# An antibody Fv against a Limnobacter peptidase M23 domain

The antibody covers a surface of strands and adjoining loops on a peptidase M23 domain-containing protein from Limnobacter, where charged and polar side chains mix with a few hydrophobic ones. All structures and effects on binding described here are computed, and however believable they seem, none has been measured.

Target sequence: MDFNIEANSHVYSPVFGKVVRIAAPYKSDDRFKGLVIEGLGRYEGYQIKLFYVDPHKEIVGRTVKQGETIGTAQDLTIKYPSITNHVHFEITLNGEQIDPSRFLQEEALCKN

Starting Fv: VH: QVQLQQSDAELVKPGASVKISCKASGYTYTVNDFHWVKQKPEQGLEWIGYIDLNDGYTKYNEKFKGKATLTADKSSSTAYMQLNSLTSEDSAVYFCKMVRSEYWGQGTTLTVSS VL: DIVMTQSQKFMSTSLGNRVSVTCKASQNIFEVVAWFQQKPGQSPKTLIYSADLRASGVPDRFTGSGSGTDFTLTINNVQSEDLAEYFCQQTLDYPRTFGGGTKLEIK

Predicted starting complex, target first:
């Protein structure tokens, strides 16, 4: 699922988790990066994939809080000149695809 | 209902290799991570590593690098663990499992005997 | 590696009693601990994750508590089918590590 965001804006972890690796959205184009986050604690079994994110230095291997900045949005217009800039977000629980919009909405309700 | 079915028990000689399988069934969706665990009698449980079925990403316990090789067949929802250069130290029950669930395989008993 | 220590290897109790199995981590692991039950000849079964969250189908008499380095699995109203070995596992960092286990006997 794609979320509109201006290039170089901060991107935040949707979960308490561990950043386990850099993700690559394209096999043949290494200009674009992302992150894979494994959920911890209440989020055990969750996997988060974010594409079109420049990771913060030293982020791989770190534990991150829910809402902690993990990197900045990349500029997709270098590949797709007319595109609306966005971050791609995928989430699974035990391998089952989860609607990212619904997940984020439910987390906001639980906090308040 | 998800089930994890592992391959049958193996009896092998020292120095051989073995490949243990773990097939997920009952899923209508892609399965992500398969974890592997070793259990020897009276020595408890050791985490070997995991593989992500979707992209082939692996992570290993350093103790098992070179001993274990994790692979996957995405189309059949099957994870594999190959154990090389077998010794009596490798005799154990090996489990596959999914994270945060009762989805454990039934275990595969490996006996390494001369 | 994070070391998980279960100081009691064996425990004995009677039906209907309350028993507590303890686990200590070598460093702060927040609440990132799981508990497993393994009956003789069977695969392990997940009881608790995130220190205090019961896995699906686990009876209410199993409760987890603790944070930081000290964790407890409590079994209330012990039943005969609770004869098993109980393991804690930290899931914060790699390699994942297990406690040495606690065998529960029922008189």
């Amino acid at each position: 699922m794609d979320f509109n965001i201006e290039a170089n804006s901060h991107v935040y972890s949707p979960v308490f988790g561990k950043v386990v690796r850099i993700a690559a959205p394209y096999k043949s184009d290494d200009r674009f990066k992302g992150l894979v986050i494994e959920g911890l604690g209440r989020y055990e079994g969750y996997q988060i994939k974010l594409f079109y994110v420049d990771p913060h230095k030293e982020i791989v291997g770190r534990t991150v809080k829910q809402g902690e900045t993990i990197g900045t949005a990349q500029d997709l217009t270098i590949k797709y000149p007319s595109i609306t800039n966005h971050v791609h977000f995928e989430i699974t629980l035990n391998g089952e695809q989860i609607d990212p919009s619904r997940f984020l909405q439910e987390e906001a309700l639980c906090k308040n | 209902q998800v089930q994890l079915q592992q391959s049958d028990a193996e009896l092998v000689k020292p120095g051989a290799s073995v490949k243990i399988s773990c097939k997920a069934s009952g899923y209508t969706y892609t399965v992500n991570d398969f974890h592997w665990v070793k259990q020897k009698p009276e020595q408890g449980l050791e985490w070997i590593g995991y593989i992500d079925l979707n992209d082939g990403y692996t992570k290993y316990n350093e103790k098992f690098k070179g001993k274990a090789t994790l692979t996957a067949d995405k189309s059949s929802s099957t994870a594999y663990m190959q154990l090389n250069s077998l010794t009596s130290e490798d005799s154990a029950v090996y489990f596959c499992k999914m994270v945060r669930s009762e989805y454990w395989g039934q275990g595969t008993t490996l006996t390494v005997s001369s | 590696d994070i070391v998980m220590t279960q100081s009691q290897k064996f425990m004995s109790t009677s039906l209907g009693n309350r028993v507590s199995v303890t686990c200590k981590a070598s460093q702060n692991i927040f609440e990132v601990v799981a508990w497993f039950q393994q009956k003789p000849g069977q695969s392990p079964k997940t009881l608790i994750y995130s220190a205090d969250l019961r896995a699906s189908g686990v009876p209410d008499r199993f409760t987890g508590s603790g944070s930081g380095t000290d964790f407890t699995l409590t079994i209330n109203n012990v039943q005969s089918e609770d004869l098993a070995e109980y393991f804690c596992q930290q899931t914060l960092d790699y390699p994942r590590t297990f406690g040495g286990g606690t065998k529960l006997e029922i008189k």

Antibody residues are labelled HC (heavy chain) or LC (light chain), and unlabelled residues belong to the target. Numbering is sequential along each chain. Each round changes the reference, the best design so far, and is compared with it.

## Around Arg21, Glu38 and Glu44

Round 1 makes HC p.Tyr57Phe in CDR-H2, where the tyrosine rests against Arg21. Predicted affinity rises sharply, and this becomes the reference. The phenylalanine keeps that contact, while HC Tyr29 and HC Asn32 gain contacts with Gly95. The ring seems to be what Arg21 needs, and losing the hydroxyl may spare the cost of burying a polar group.

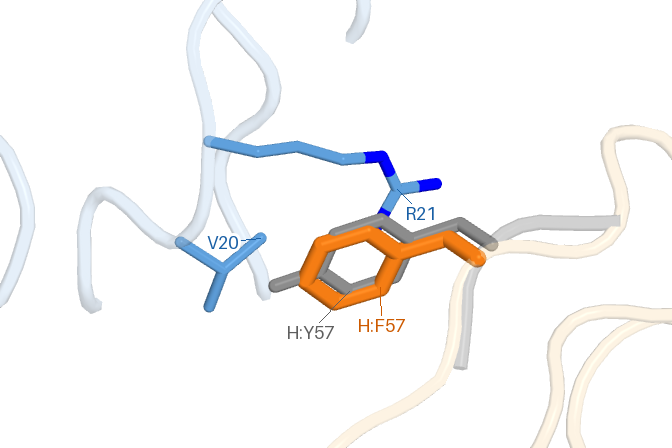
HC p.Tyr57Phe beside Val20 and Arg21, with the old side chain gray, the new one orange and target residues blue. Throughout, dashed lines are the polar contacts of just the one model drawn; a bond that most other predictions lack is treated as absent in the text.

In round 2, LC p.Thr91Leu replaces a CDR-L3 residue that only grazes Leu40 and Glu44. The variant ranks lower and is dropped. Leucine makes no closer contact, and LC Arg96 shifts its salt bridge from Glu44 to Glu38, so the added bulk may disturb its neighbors.

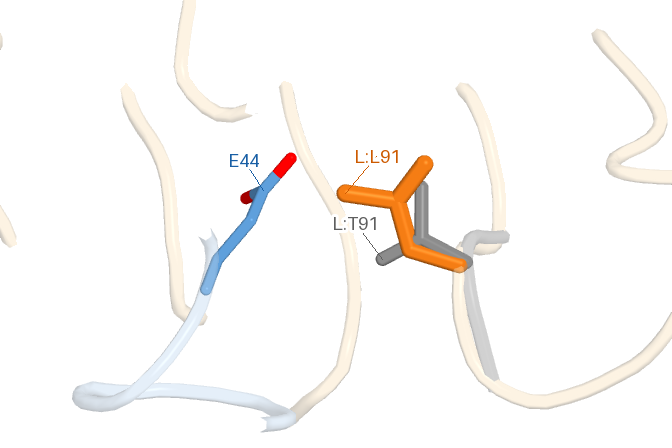
LC p.Thr91Leu near Glu44.

Round 3 tries HC p.Asp55Gln, removing a CDR-H2 carboxylate that pairs with Arg21. Predicted binding is much weaker, so the aspartate stays. No reliable complex emerges, but a longer, neutral side chain cannot supply the same charge pairing.

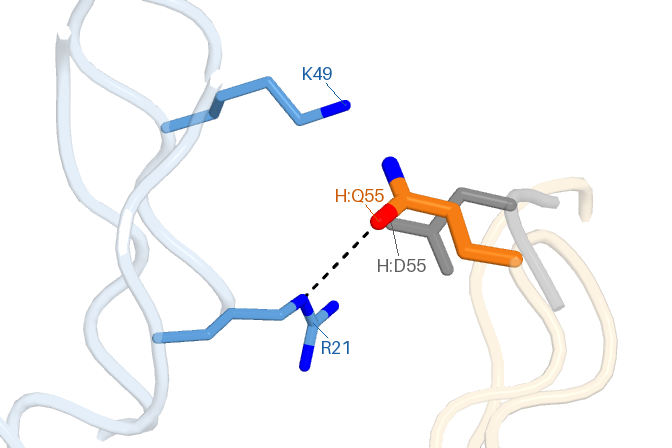
HC p.Asp55Gln with Arg21 and Lys49.

Round 4 combines LC p.Tyr49Leu/p.Leu53Ile/p.Tyr94Lys. LC Tyr49 skims Gly41, Arg42 and Glu44, LC Leu53 lies against Arg42, and LC Tyr94 touches Lys18 and hydrogen-bonds to Glu38. The set is computed to be strongly unfavorable and is discarded. Its placement on the target is uncertain. A lysine beside Lys18 could be repelled, though no single change can be blamed.

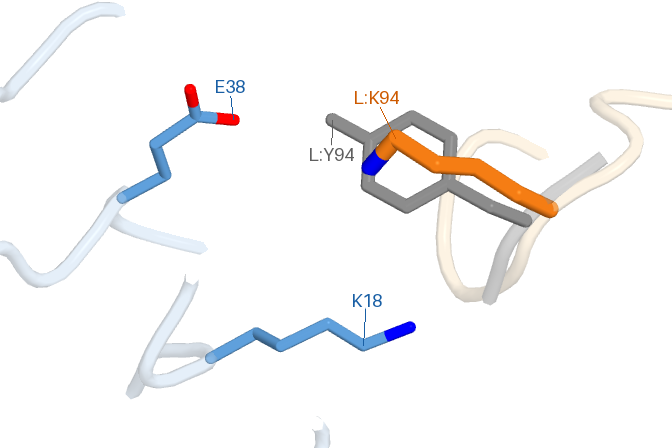
LC p.Tyr94Lys with Lys18 and Glu38.

HC Tyr50 both leans on Glu38 and hydrogen-bonds to it, and round 5 substitutes it with HC p.Tyr50Ile. Predicted affinity falls steeply, leaving the reference unchanged. The model finds no dependable binding position, plausibly because isoleucine has neither the reach nor the hydroxyl to engage the carboxylate.

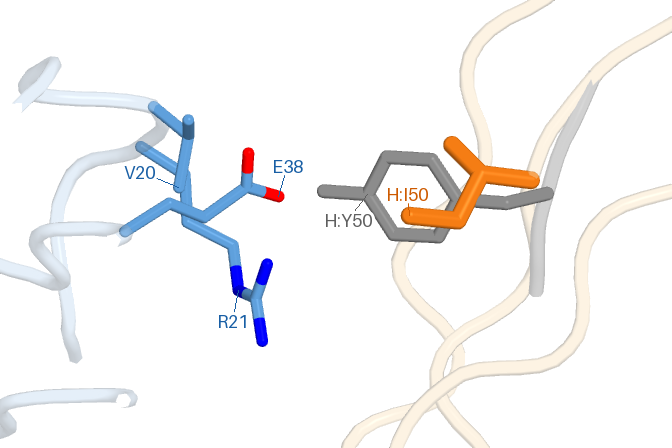
HC p.Tyr50Ile, laid onto the earlier design's pose, with Val20, Arg21 and Glu38.

Round 6 introduces HC p.Asp33Asn in CDR-H1, where the aspartate sits close to the equally negative Glu38. This design ranks higher and takes over as the reference. Asparagine only brushes Glu38, so the benefit probably comes from removing repulsion while keeping the shape.

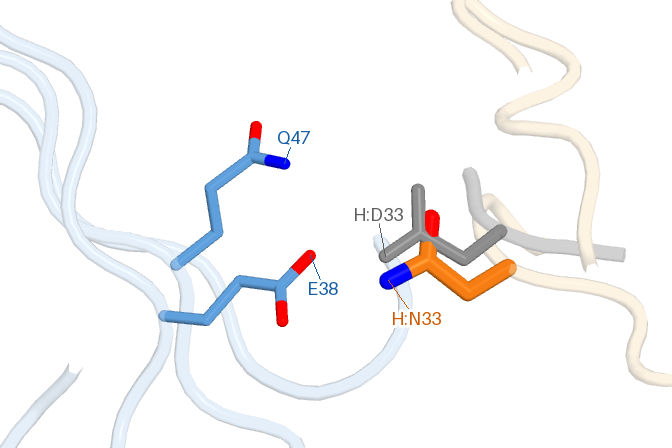
HC p.Asp33Asn with Glu38 and Gln47.

## The Asn94 loop and the flanking contacts

Round 7 tests HC p.Asn32Tyr/p.Met98Gln/p.Arg100Ile. HC Asn32 hydrogen-bonds to the backbone at Asn94 and Gly95, HC Met98 lies against Asn94, and HC Arg100 bonds to the Glu44 backbone and touches Leu93. The combination ranks far lower and is set aside. The tyrosine touches Gly95, the glutamine loses steady contact, and the isoleucine rests on Glu44 and Gly45. Packing seems a poor substitute for the lost hydrogen bonds.

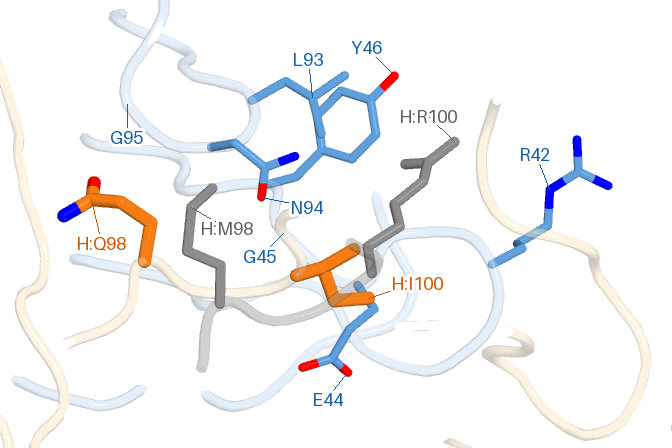
HC p.Met98Gln/p.Arg100Ile with Arg42, Glu44, Gly45, Leu93 and Asn94.

Round 8 brings HC p.Asn32Asp/p.Leu53Ile/p.Val99Pro. HC Asn32 holds the Asn94 loop, HC Leu53 has no lasting target contact, and HC Val99 touches Glu44 and makes a backbone hydrogen bond to Asn94. Predicted binding is stronger, and all three changes are kept. The aspartate retains its bond to Gly95, the isoleucine stays clear, and the proline touches the target only lightly. Elsewhere, HC Asn33 now bonds to Gln47 and HC Arg100 to the Arg42 backbone. Proline may stiffen CDR-H3 usefully, but its share cannot be separated.

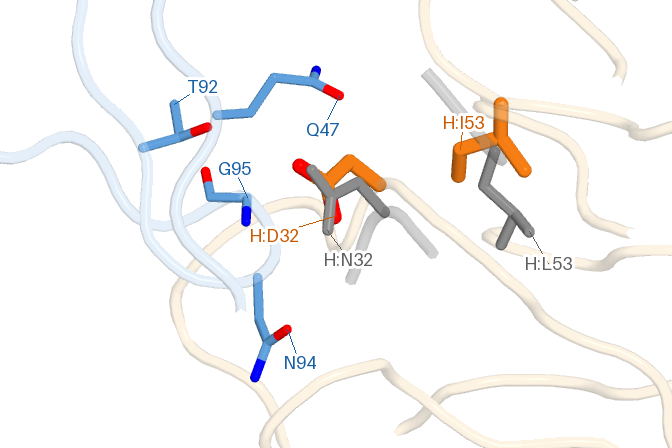
HC p.Asn32Asp/p.Leu53Ile with Gln47, Thr92, Asn94 and Gly95.

Round 9 joins HC p.Thr30His/p.Asp55Trp with LC p.Glu31Leu. HC Thr30 grazes Asn94 and Gly95, HC Asp55 pairs with Arg21, and LC Glu31 skims Phe16 and Gly41. Predicted affinity drops heavily, and nothing is retained. The complex cannot be modelled with confidence. As in round 3, the lost salt bridge is a suspect, although the other changes may contribute.

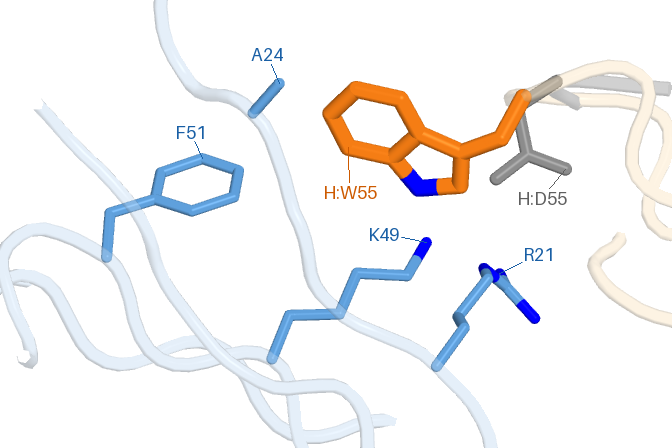
HC p.Asp55Trp with Arg21, Ala24, Lys49 and Phe51.

In round 10, the changes are HC p.Tyr29Phe/p.Asp52Asn/p.Ser101Asp. HC Tyr29 covers Gly95 and Glu96, HC Asp52 pairs with Arg21 and bonds to Gln47, and HC Ser101 just reaches Asn94. The result is computed to be very unfavorable, so the reference stands. The phenylalanine now meets Asn94 and Glu96, the asparagine keeps only Gln47, and the new aspartate makes no steady contact. HC Asp32 also loses its contacts with Asn94 and Gly95, suggesting that CDR-H1 has slipped.

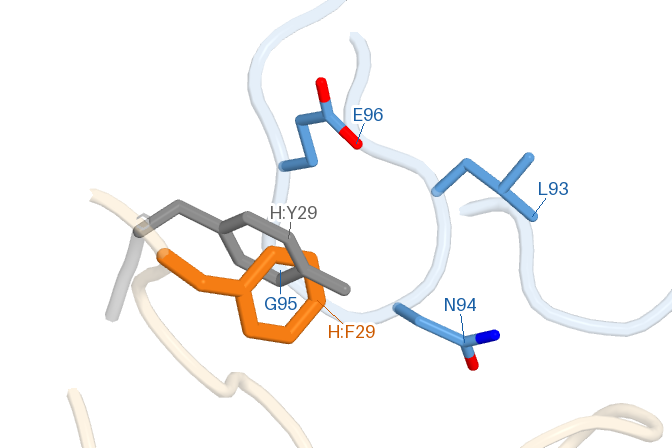
HC p.Tyr29Phe with Leu93, Asn94, Gly95 and Glu96.

Round 11 shortens a CDR-L1 side chain at the edge of Phe16 and Gly41 with LC p.Glu31Asp. The ranking is essentially unchanged, and glutamate stays. Aspartate offers the same charge and the same faint contacts.

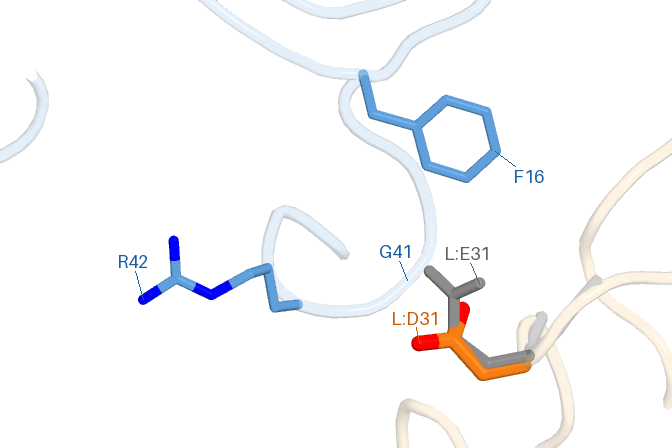
LC p.Glu31Asp near Phe16, Gly41 and Arg42.

Round 12 makes HC p.Phe34Ile/p.Asp52Asn/p.Ser101Asp. HC Phe34 has no steady target contact, while the other two start as in round 10. Predicted affinity rises, giving a new reference. The isoleucine and new aspartate stay off the target, and the asparagine again keeps only Gln47. However, HC Asp32 gains a backbone bond with Asn94, HC Asn33 switches from Gln47 to Glu38, and HC Asp55 adds a salt bridge to Lys49. The contrast with round 10 suggests that HC Phe29 is harmful, that HC Ile34 helps indirectly, or both.

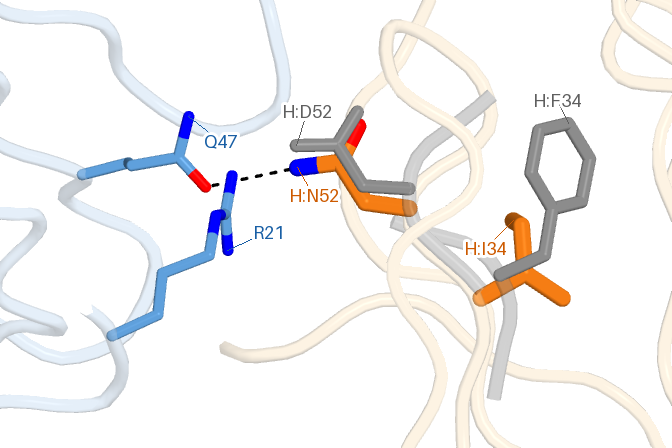
HC p.Phe34Ile/p.Asp52Asn with Arg21 and Gln47.

## Glu38, Arg42 and the Thr92 strand

Round 13 applies HC p.Tyr29His/p.Tyr50Arg/p.Met98Ser to residues that contact Gly95 and Glu96, Glu38, and Asn94, respectively. Predicted binding is far weaker, and the set is dropped. The histidine adds a bond to the Asn94 backbone and the arginine pairs with Glu38, but the serine loses contact. HC Asp32 and HC Asn33 also lose hydrogen bonds, so the attractive new pairings may come at the expense of the surrounding fit.

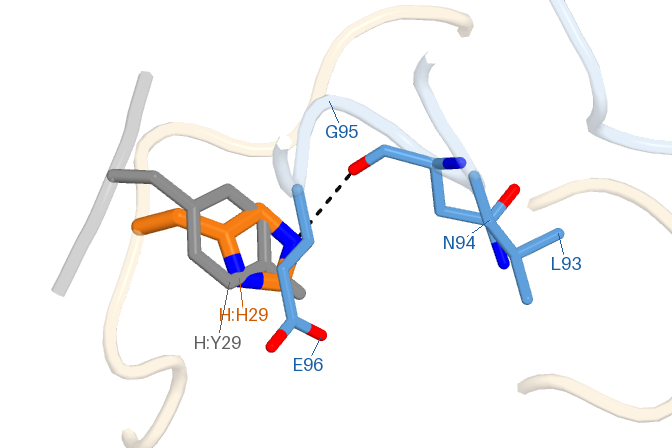
HC p.Tyr29His with Leu93, Asn94, Gly95 and Glu96.

For round 14, LC p.Leu53Arg alters the CDR-L2 residue lying against Arg42. Predicted affinity holds about level, and leucine stays. The new arginine keeps the contact despite the matching charges, perhaps because solvent screens them.

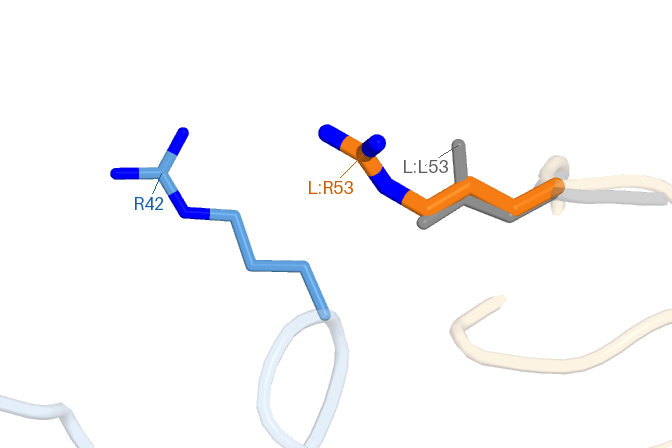
LC p.Leu53Arg beside Arg42.

Round 15 tries HC p.Asp32Asn/p.Asn33Phe/p.Pro99Val. HC Asp32 bonds to Thr92 and the Asn94 loop, HC Asn33 bonds to Glu38, and HC Pro99 touches Glu44 and bonds through its backbone to Asn94. The design ranks lower and is not kept. The asparagine loses Thr92, the valine loses Asn94, and the phenylalanine lies against Glu38, Gly45 and Gln47. A ring may suit this polar spot poorly, but the two reversions could also explain the decline.

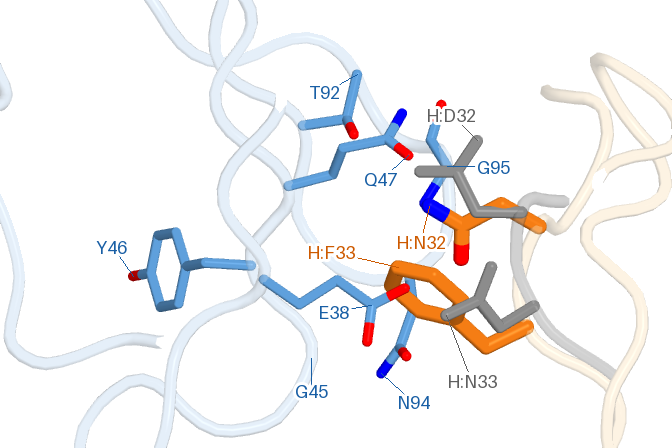
HC p.Asp32Asn/p.Asn33Phe with Glu38, Gly45, Gln47, Thr92, Asn94 and Gly95.

In round 16, HC p.Asp32Glu lengthens the side chain that holds Thr92 and the Asn94 loop. The change is computed to be roughly neutral, so aspartate remains. Glutamate gains a bond to Gln47 while the backbone bond to Asn94 disappears, apparently an even trade.

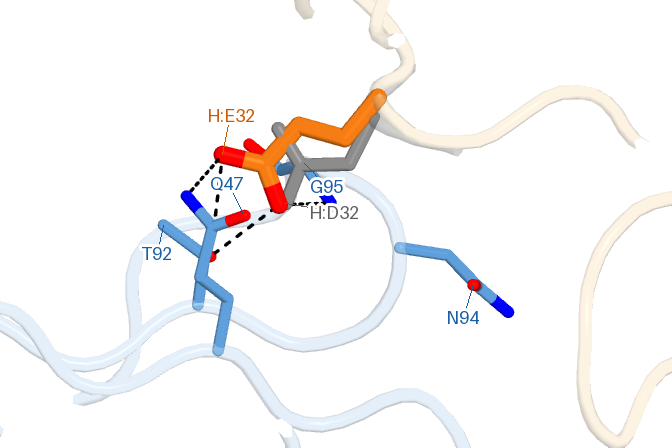
HC p.Asp32Glu with Gln47, Thr92, Asn94 and Gly95.

## The rim at Phe16 and Leu40

Round 17 repeats LC p.Glu31Asp on the current reference, where the glutamate still skims Phe16 and Gly41. Again the ranking hardly moves, and the change is left out. The local contacts stay faint. HC Asp55 loses Lys49, as it also does in rounds 14 and 16, so that pairing seems dispensable.

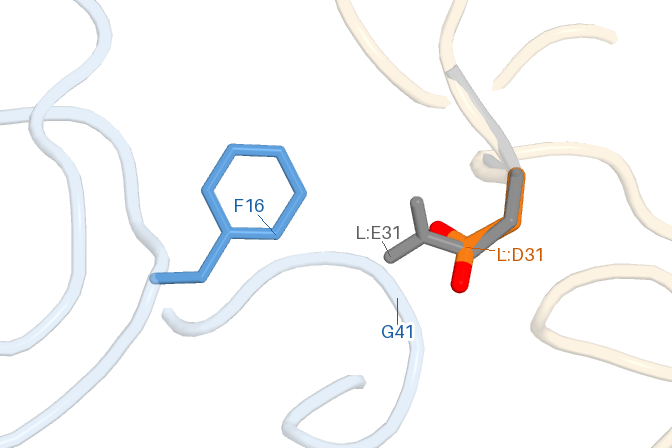
LC p.Glu31Asp near Phe16 and Gly41.

Round 18 makes LC p.Leu92Phe, where the leucine lightly touches Phe16, Lys18, Leu40 and Thr63. Predicted binding is about the same, and the reference stands. The ring settles against Leu40 and Thr63, and the contacts do not explain why this brings no gain.

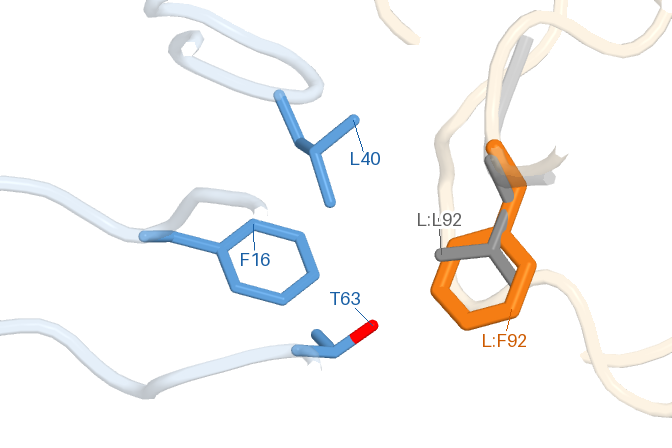
LC p.Leu92Phe with Phe16, Leu40 and Thr63.

## The whole interface

The best design is the reference from round 12, which ranks far above the start and has a confidently modelled interface. It carries HC p.Asn32Asp/p.Asp33Asn/p.Phe34Ile/p.Asp52Asn/p.Leu53Ile/p.Tyr57Phe/p.Val99Pro/p.Ser101Asp with the original light chain.

Final Fv: VH: QVQLQQSDAELVKPGASVKISCKASGYTYTVDNIHWVKQKPEQGLEWIGYININDGFTKYNEKFKGKATLTADKSSSTAYMQLNSLTSEDSAVYFCKMPRDEYWGQGTTLTVSS VL: DIVMTQSQKFMSTSLGNRVSVTCKASQNIFEVVAWFQQKPGQSPKTLIYSADLRASGVPDRFTGSGSGTDFTLTINNVQSEDLAEYFCQQTLDYPRTFGGGTKLEIK

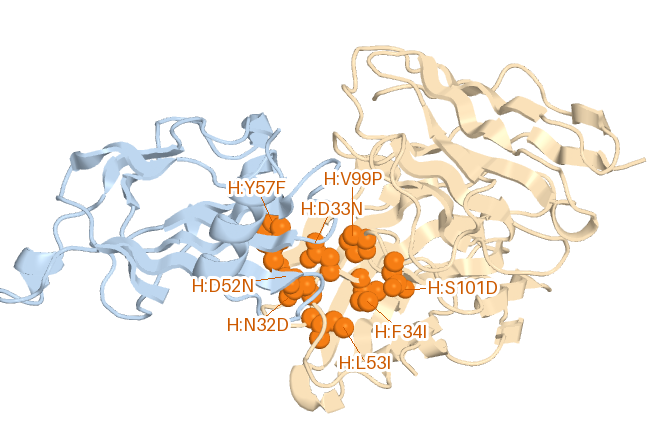
The final complex, with the target pale blue, the antibody pale orange and side chains that differ from the start as orange spheres.

At Arg21, the predictions favor a phenylalanine ring from HC 57 and a short carboxylate from HC 55. At Glu38, they favor neutral hydrogen-bond donors, namely HC Tyr50, HC Asn33 and, on less direct evidence, LC Tyr94. Around Thr92 and the Asn94 loop, either acidic residue serves at HC 32. HC Tyr29, HC Met98, HC Pro99 and HC Arg100, which also holds the Arg42 and Glu44 backbone, appear worth keeping, although they are tested only in combinations.

The light-chain rim tolerates the single changes at LC 31, LC 53 and LC 92 without rewarding them. The predictions argue against negative charge at HC 33, leucine at LC 91, removing the HC 55 carboxylate, and trading the hydrogen bonds to Glu38 or the target's loops for hydrophobic bulk.